The target is a MADS-box domain-containing protein from the fungal family Ajellomycetaceae. The site examined here combines an arginine-rich helix, the loop leading into it, a pair of strands and loops near the ends of the chain. The binder is a 71-residue minibinder with four helices.

Target sequence: MEWPQLTLEDNQPNLLQGPAELTSSPDFTANDEVWMSHQSRKRLPPHQGIVQRRRRRRQCLFRKIVEYTDGNEAQVYILIDIHGQYFILNTDSSGTWPPSEEQIEKHYPHTVRKTYKDYQASSKKRRGRRETLFRKSVEYSDKCSADVSVIIYVNNRYLTLYTNGNPPPSVEQTVRLLNPV

Starting binder sequence: NVTLEQRINDQEELTHILYVIKELAKDTGESASEVLQEAYQNKEYYQVLKRIAKRVPDLYQRFLERVEALN

Structure prediction before any mutation:
Amino acid sequence: MEWPQLTLEDNQPNLLQGPAELTSSPDFTANDEVWMSHQSRKRLPPHQGIVQRRRRRRQCLFRKIVEYTDGNEAQVYILIDIHGQYFILNTDSSGTWPPSEEQIEKHYPHTVRKTYKDYQASSKKRRGRRETLFRKSVEYSDKCSADVSVIIYVNNRYLTLYTNGNPPPSVEQTVRLLNPV
Amino acid sequence: NVTLEQRINDQEELTHILYVIKELAKDTGESASEVLQEAYQNKEYYQVLKRIAKRVPDLYQRFLERVEALN
Repeated sequence: MEWPQLTLEDNQPNLLQGPAELTSSPDFTANDEVWMSHQSRKRLPPHQGIVQRRRRRRQCLFRKIVEYTDGNEAQVYILIDIHGQYFILNTDSSGTWPPSEEQIEKHYPHTVRKTYKDYQASSKKRRGRRETLFRKSVEYSDKCSADVSVIIYVNNRYLTLYTNGNPPPSVEQTVRLLNPV
Repeated sequence: NVTLEQRINDQEELTHILYVIKELAKDTGESASEVLQEAYQNKEYYQVLKRIAKRVPDLYQRFLERVEALN
């Protein structure tokens, strides 16, 4: 299975401030076991597996989206924002998609806006593959502390879900963030 | 040689660690550099940082600069 386009680092500029303000790093070539023997005082949260589990959940969500589009005449765009890092799946390869918010609004009344509340864990489960995608998107947002934006075009209708209530960055804004100056 | 997928995964690890540093520095009043020094004393964080520093040194250098910028 070929993974769609993935986002890279955020667009923070690199400011060089001088040697005295650079953060020191340990000598990673040294024998770790000797100097690491005292790890009894911890204030940092556990790290193990958090990022790997986040990746696995993301891969599962993207796979479900691909399966949905393969089984329907649909176009899907999903953007996941985790602490300023974007992960994007776009089923259209033409470069003309996703539509802008203006284009989506102009398609009303054939635009359906779903909300985070529609798919909270306490909500009644709704049937259908599209409803499953939206529910899984909210689940990912909750479990991975992420903002998830989904745009679907199917049967001459737009359906959207923005877990934080705001549309994703525009395609132009996304290109800037992936290619910082 | 590092694949693009591996590089993206390493970037995700560093982004998570930067977030933890930022939040802990905010909660404790310590500088981001002080929190990073605590991370070097934590076996889990140290091993992740060591692996990335060896595998993708340019990403690791940028991470250090991002920590400095939080100070």

All structures and binding outcomes here are predictions from a modeled interface, not measurements. Each trial makes one or two swaps in the parent sequence, meaning the best binder so far, and is compared with it.

## Trial 1: Y40F and Y45N

What do Y40F and Y45N do to predicted binding? Decline, and steeply. In the parent sequence, Tyr40 rests on the target's Ser25 and Pro26, while Tyr45 lies against the target's Leu44 and His47 and hydrogen-bonds to its Pro45 backbone. The variant cannot be placed reliably. Asparagine may be too small to replace the ring, though either swap could be responsible.

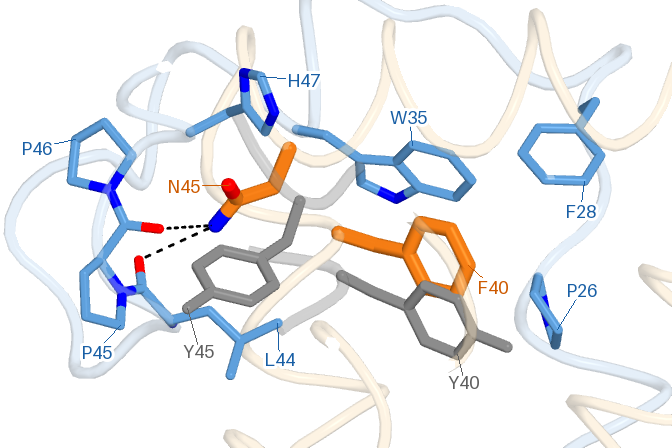
Y45N and Y40F near target Pro26, Leu44, Pro45 and His47, with old side chains gray, new ones orange and target residues blue. Each close-up shows one of several predicted models, with close polar atoms joined by dashes; the text goes by what most predictions agree on, which may be fewer bonds.

## Trial 2: I8R and Y45R

Is predicted binding better after I8R and Y45R? No, it is far worse. The binder's Ile8 only grazes the target, so losing the well-seated Tyr45 is the likelier cause. A flexible, charged arginine may stand in poorly for that ring, but the variant has no dependable pose to check.

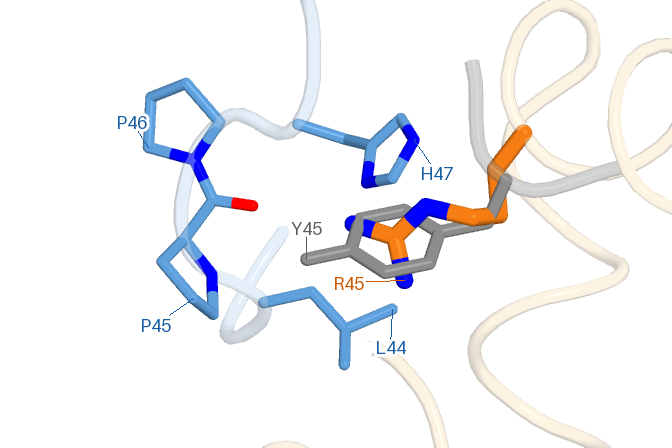
Y45R laid onto the earlier pose, beside target Leu44, Pro45, Pro46 and His47.

## Trial 3: E30Q and L49Y

What happens if we go with E30Q and L49Y? Predicted binding is roughly unchanged. The binder's loop residue 30 trades a salt bridge with target Arg43 for a hydrogen bond, while its new Tyr49 leans on target Phe28, which leucine hardly reaches. The effects may cancel or both be small, and neither swap is kept.

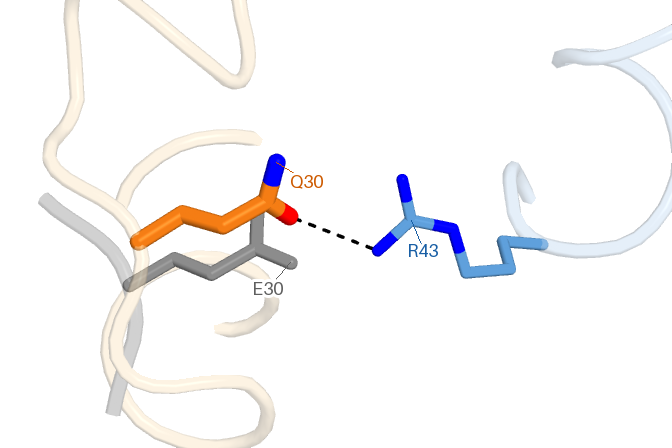
E30Q beside target Arg43.

## Trial 4: R62Q and V67T

What is the predicted effect of R62Q and V67T? None, essentially. On the binder's fourth helix, position 62 gives up a salt bridge with target Glu9, and position 67 loses a faint touch on target Thr23. These contacts appear to matter little, and the parent sequence stays.

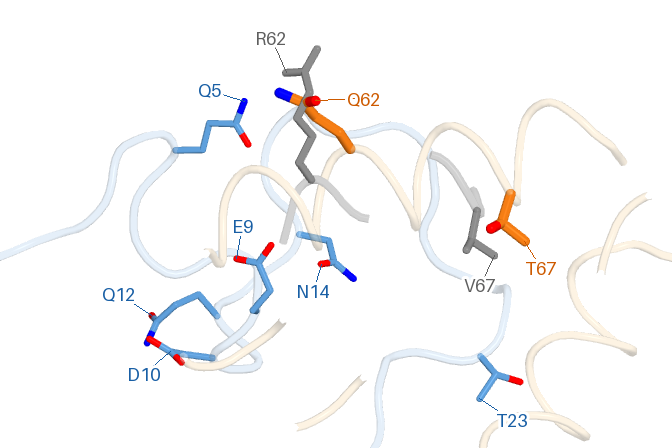
R62Q and V67T near target Glu9, Asp10 and Thr23.

## Trial 5: E12D and E30W

Do E12D and E30W improve predicted binding? No, it falls sharply. The binder's Glu12 sits against target Val51 and Phe87 and pairs with target Arg58, while its Glu30 pairs with target Arg43. No convincing pose remains after the swaps. Aspartate keeps the charge but may lack the reach, although the bulky tryptophan could also be at fault.

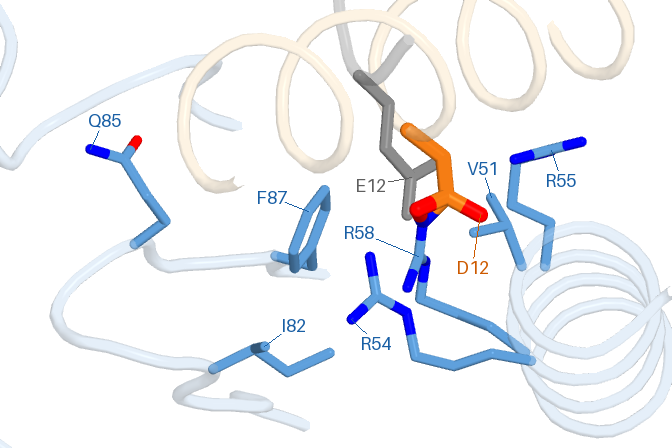
E12D among target Val51, Arg54, Arg55, Arg58 and Phe87.

## Trial 6: I8E and L24H

What happens to binding with I8E and L24H? It is predicted to improve, and this becomes the parent sequence. On the binder's first helix, His24 keeps leucine's contacts with target Arg43 and Leu44 and adds the neighboring Lys42. Binder Glu8 only brushes target Gln85. A polar ring may suit this polar loop, and an extra acid may suit the positive site, but the pose shifts and neither swap is tested alone.

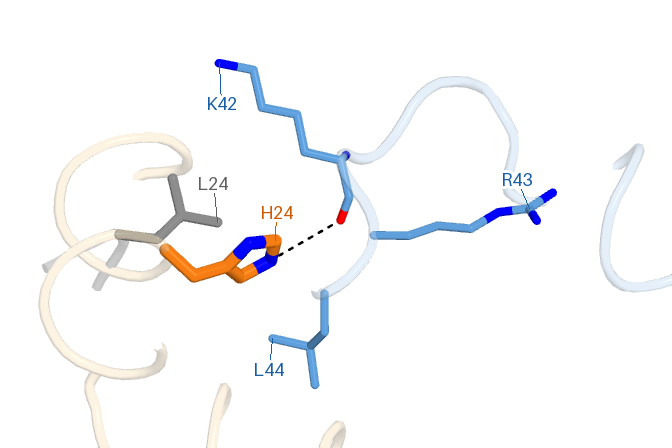
L24H against target Lys42, Arg43 and Leu44.

## Trial 7: E12Q

Which word describes predicted binding after E12Q? Decline, by a wide margin. In the current parent sequence, Glu12 forms salt bridges with target Arg54, Arg55 and Arg58. Glutamine manages only a hydrogen bond to target Arg55 and contact with target Phe87. Since the side chains are nearly the same size, this lone swap points strongly to the value of the negative charge.

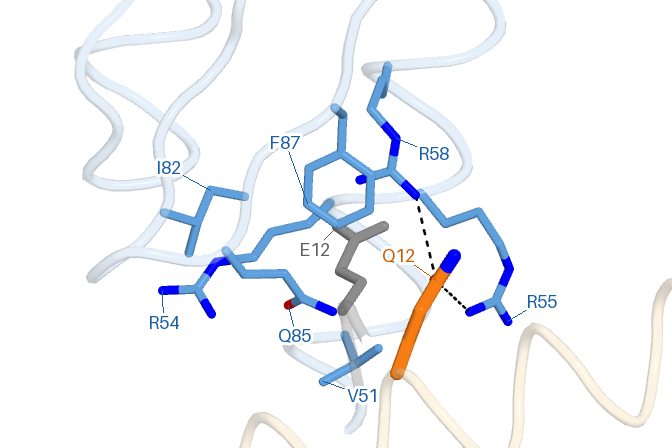
E12Q beside target Arg54, Arg55, Arg58 and Phe87.

## Trial 8: T15Y and V20W

Is binding expected to be better after T15Y and V20W? No, worse. Binder position 15 moves from target His83 to Gln85, while the large tryptophan at position 20 finds only target Pro45, which valine already touches. The binder shifts, suggesting that its first helix does not easily accommodate this added bulk.

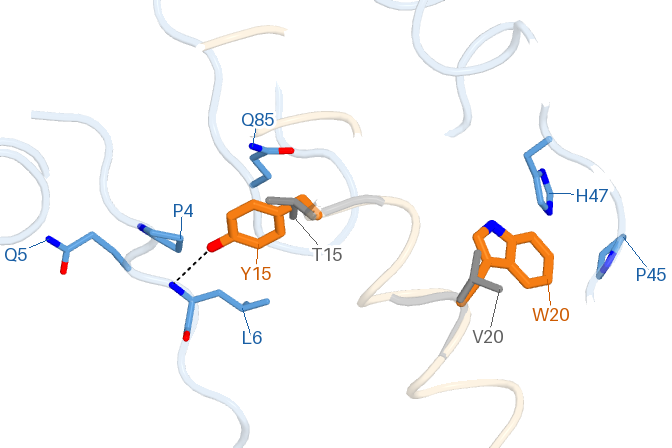
T15Y and V20W near target Pro45, His47 and Gln85, with the old binder laid onto the new pose.

## Trial 9: E13N and Y60F

Where do E13N and Y60F leave predicted binding? About where it was. The binder's Asn13 keeps the hydrogen bond to target His47 and rests on that ring in place of target Val51. Binder position 60 leaves target Leu16 and just skims target Leu6. The preserved hydrogen bond may explain the tolerance, and the parent sequence is unchanged.

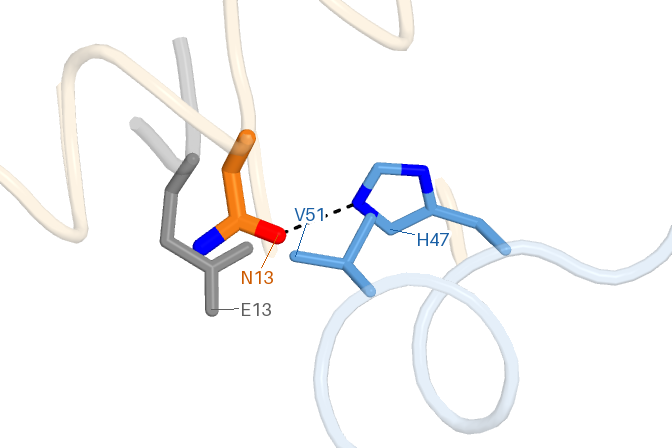
E13N beside target His47 and Val51.

## Trial 10: A53I and P57L

What is the computed consequence of A53I and P57L? Decline. The binder's Ile53 reaches target Leu6, and its Leu57 grazes target Leu8. Meanwhile the pose moves, separating binder Thr15 from target His83 and breaking the salt bridge from binder Glu38 to target Arg41. The new hydrophobic contacts may not repay those losses.

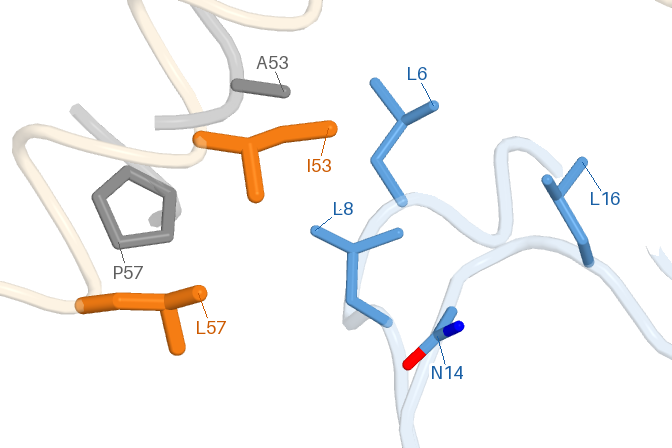
A53I and P57L near target Leu6, Leu8 and Leu16.

## Trial 11: E30Q and A53F

Is predicted binding better after E30Q and A53F, or not? Better, yes, and both swaps enter the parent sequence. Where alanine hardly meets the target, the binder's Phe53 lies against target Trp3. Binder position 30 loses its salt bridge, by now with target Arg41, and the shifted pose brings binder Arg62 onto target Val181. Packing between aromatic rings is a plausible source of the gain, though A53F is not tested alone.

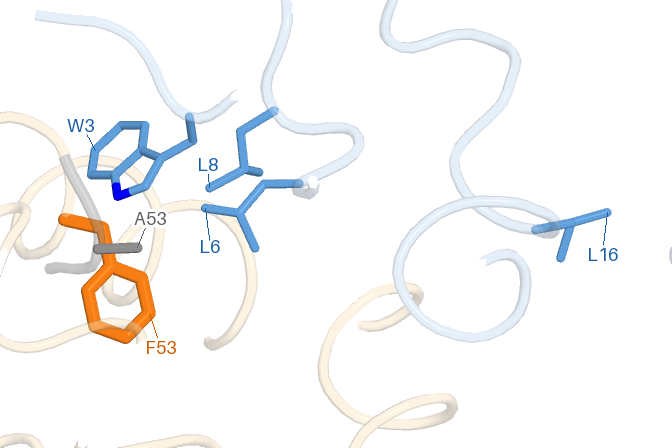
A53F with target Trp3, Leu6, Leu8 and Leu16.

## Trial 12: H16F and F53A

What happens if we make H16F and F53A? Predicted binding gets weaker. The binder's Phe16 adds target His47 and Ile50 to the existing contact with target Val51, but alanine at position 53 lets go of target Trp3. Binder Glu12 also loses its salt bridge to target Arg54. This fits a useful role for the binder's Phe53, without clearing H16F.

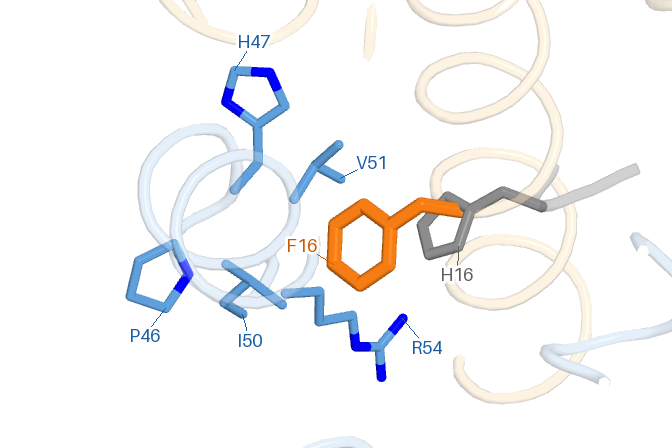
H16F among target His47, Ile50, Val51 and Arg54.

## Trial 13: Y40F and E44F

What verdict sums up modeled binding with Y40F and E44F? Decline. The binder's Glu44 hydrogen-bonds to the backbone of target His47 and Gln48, which a phenylalanine side chain cannot do. Binder Phe40 finds target Leu15 as the pose shifts. The lost hydrogen bonds are the most visible cost, although Y40F may contribute.

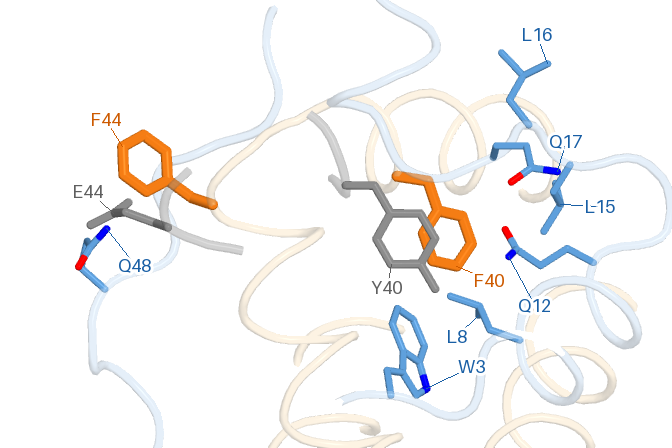
Y40F and E44F near target Trp3, Leu15 and Gln48.

## Trial 14: L18F and Y45F

Do L18F and Y45F make predicted binding better? No, they make it worse. The binder's Phe45 still covers target Leu44 and His47, but without a hydroxyl it loses the hydrogen bond to the target's Pro45 backbone. Binder position 18 loses a marginal contact with target Val181. The tyrosine hydroxyl seems useful, though the paired swap leaves room for doubt.

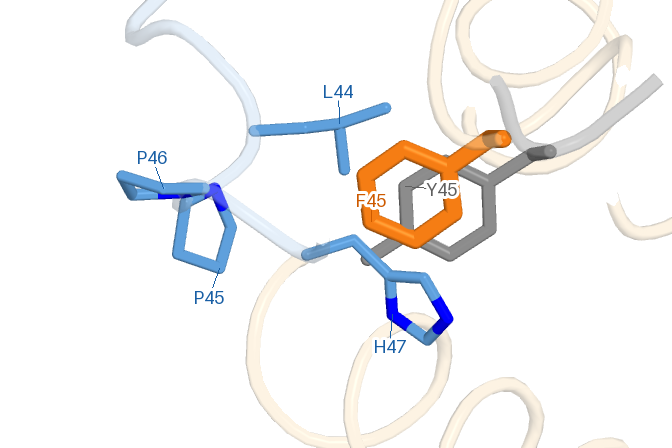
Y45F against target Leu44, Pro45, Pro46 and His47.

## Trial 15: E38L

What does E38L do to predicted binding? Nothing much, so it is not carried forward. Glu38, on the binder's second helix, touches target Leu44, and its replacement scarcely does so in the shifted pose. Putting a hydrophobic side chain near another does not guarantee that they pack.

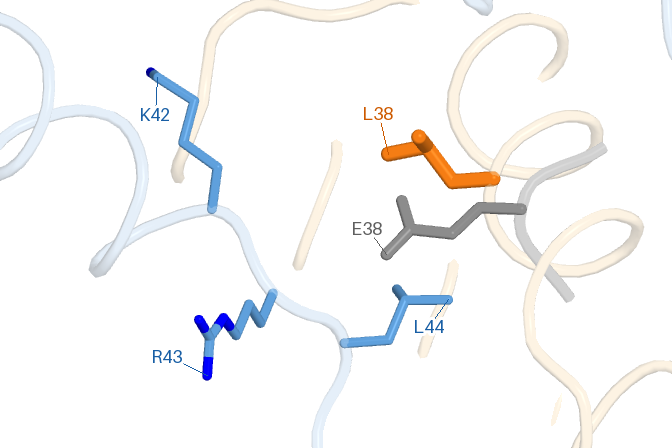
E38L near target Lys42, Arg43 and Leu44.

## Trial 16: E13D

What does E13D bring to predicted binding? Improvement, and it joins the parent sequence. The binder's Asp13 keeps the hydrogen bond and packing with target His47, leaves target Val51 and gains a salt bridge with target Arg55. As the pose adjusts, the backbone of binder Asn9 also bonds to that arginine, and binder Glu8 settles on target Phe87. The shorter acid apparently fits better between the target's histidine and arginine.

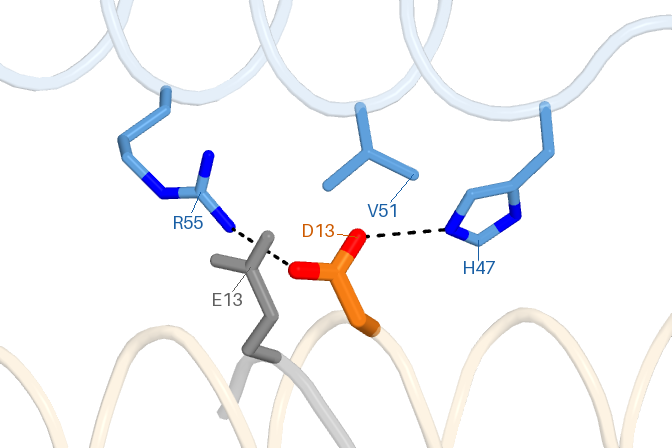
E13D with target His47, Val51 and Arg55.

## Trial 17: E12S and Y40F

Is modeled binding better after E12S and Y40F? No, it is much worse. In the parent sequence, Glu12 engages target Arg54, Arg55 and Arg58, and Tyr40 rests on target Trp3. The variant has no trustworthy pose. Small, neutral serine cannot form salt bridges, which is the likely problem given E12Q, although Y40F may add to it.

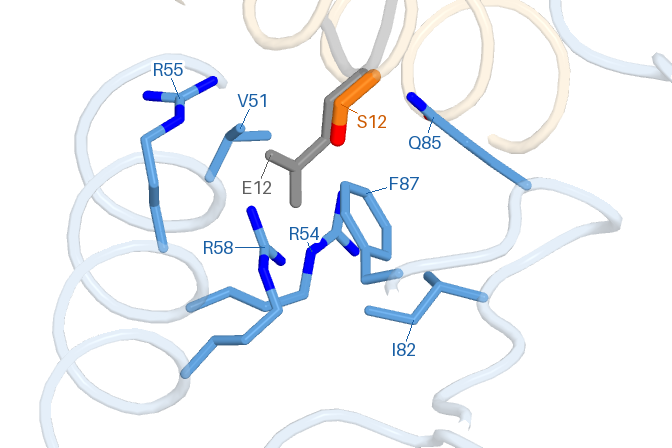
E12S laid onto the earlier pose, among target Arg54, Arg55, Arg58 and Phe87.

## Trial 18: V48A

What happens if we go with V48A? Binding is predicted to weaken. Val48, on the binder's third helix, nestles against target His47 and Gln48, whereas alanine only skims the histidine. Binder Asp13 also loses its hydrogen bond and packing with that ring, so valine may help hold the surrounding contacts in place.

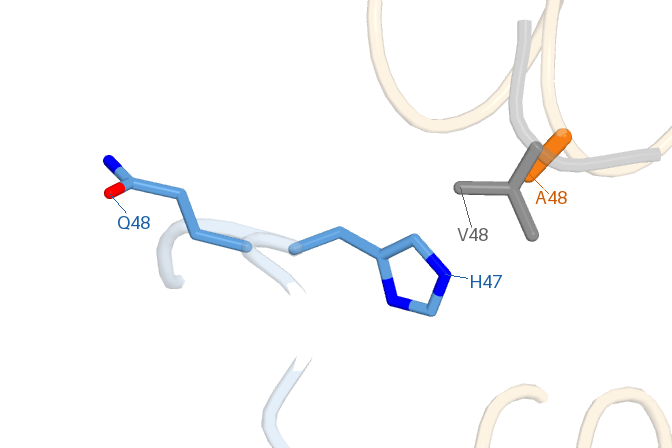
V48A beside target His47 and Gln48.

## The resulting design

The best design comes from trial 16 and carries I8E, E13D, L24H, E30Q and A53F. It is predicted to bind far better than the starting binder, and its interface is modeled with confidence.

Final binder sequence: NVTLEQRENDQEDLTHILYVIKEHAKDTGQSASEVLQEAYQNKEYYQVLKRIFKRVPDLYQRFLERVEALN

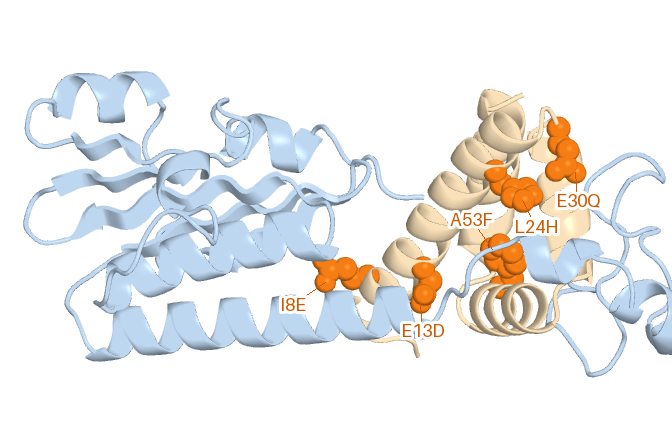
The whole final complex, with the target pale blue, the binder pale orange and side chains that differ from the start as orange spheres.

## What this target wants

The predictions favor acids on the binder's first helix, facing the target's Arg54, Arg55 and Arg58. Length matters along with charge: binder position 12 does best with glutamate, and position 13 with the shorter aspartate.

They also favor a close fit around the target's stretch from Leu44 to Gln48. The binder's Val48 supplies branched hydrophobic packing, its Tyr45 a ring and a hydroxyl, and its Glu44 hydrogen bonds to the backbone. An aromatic residue at binder position 53, facing target Trp3, and histidine at position 24, beside target Arg43, look helpful too. Apart from Val48, these preferences are inferred from paired swaps.

The predictions argue most directly against neutralizing the binder's Glu12 or trimming its Val48. With less certainty, they discourage shortening its Glu12, replacing its Tyr40, Glu44 or Tyr45, and crowding positions 15 and 20 with large rings.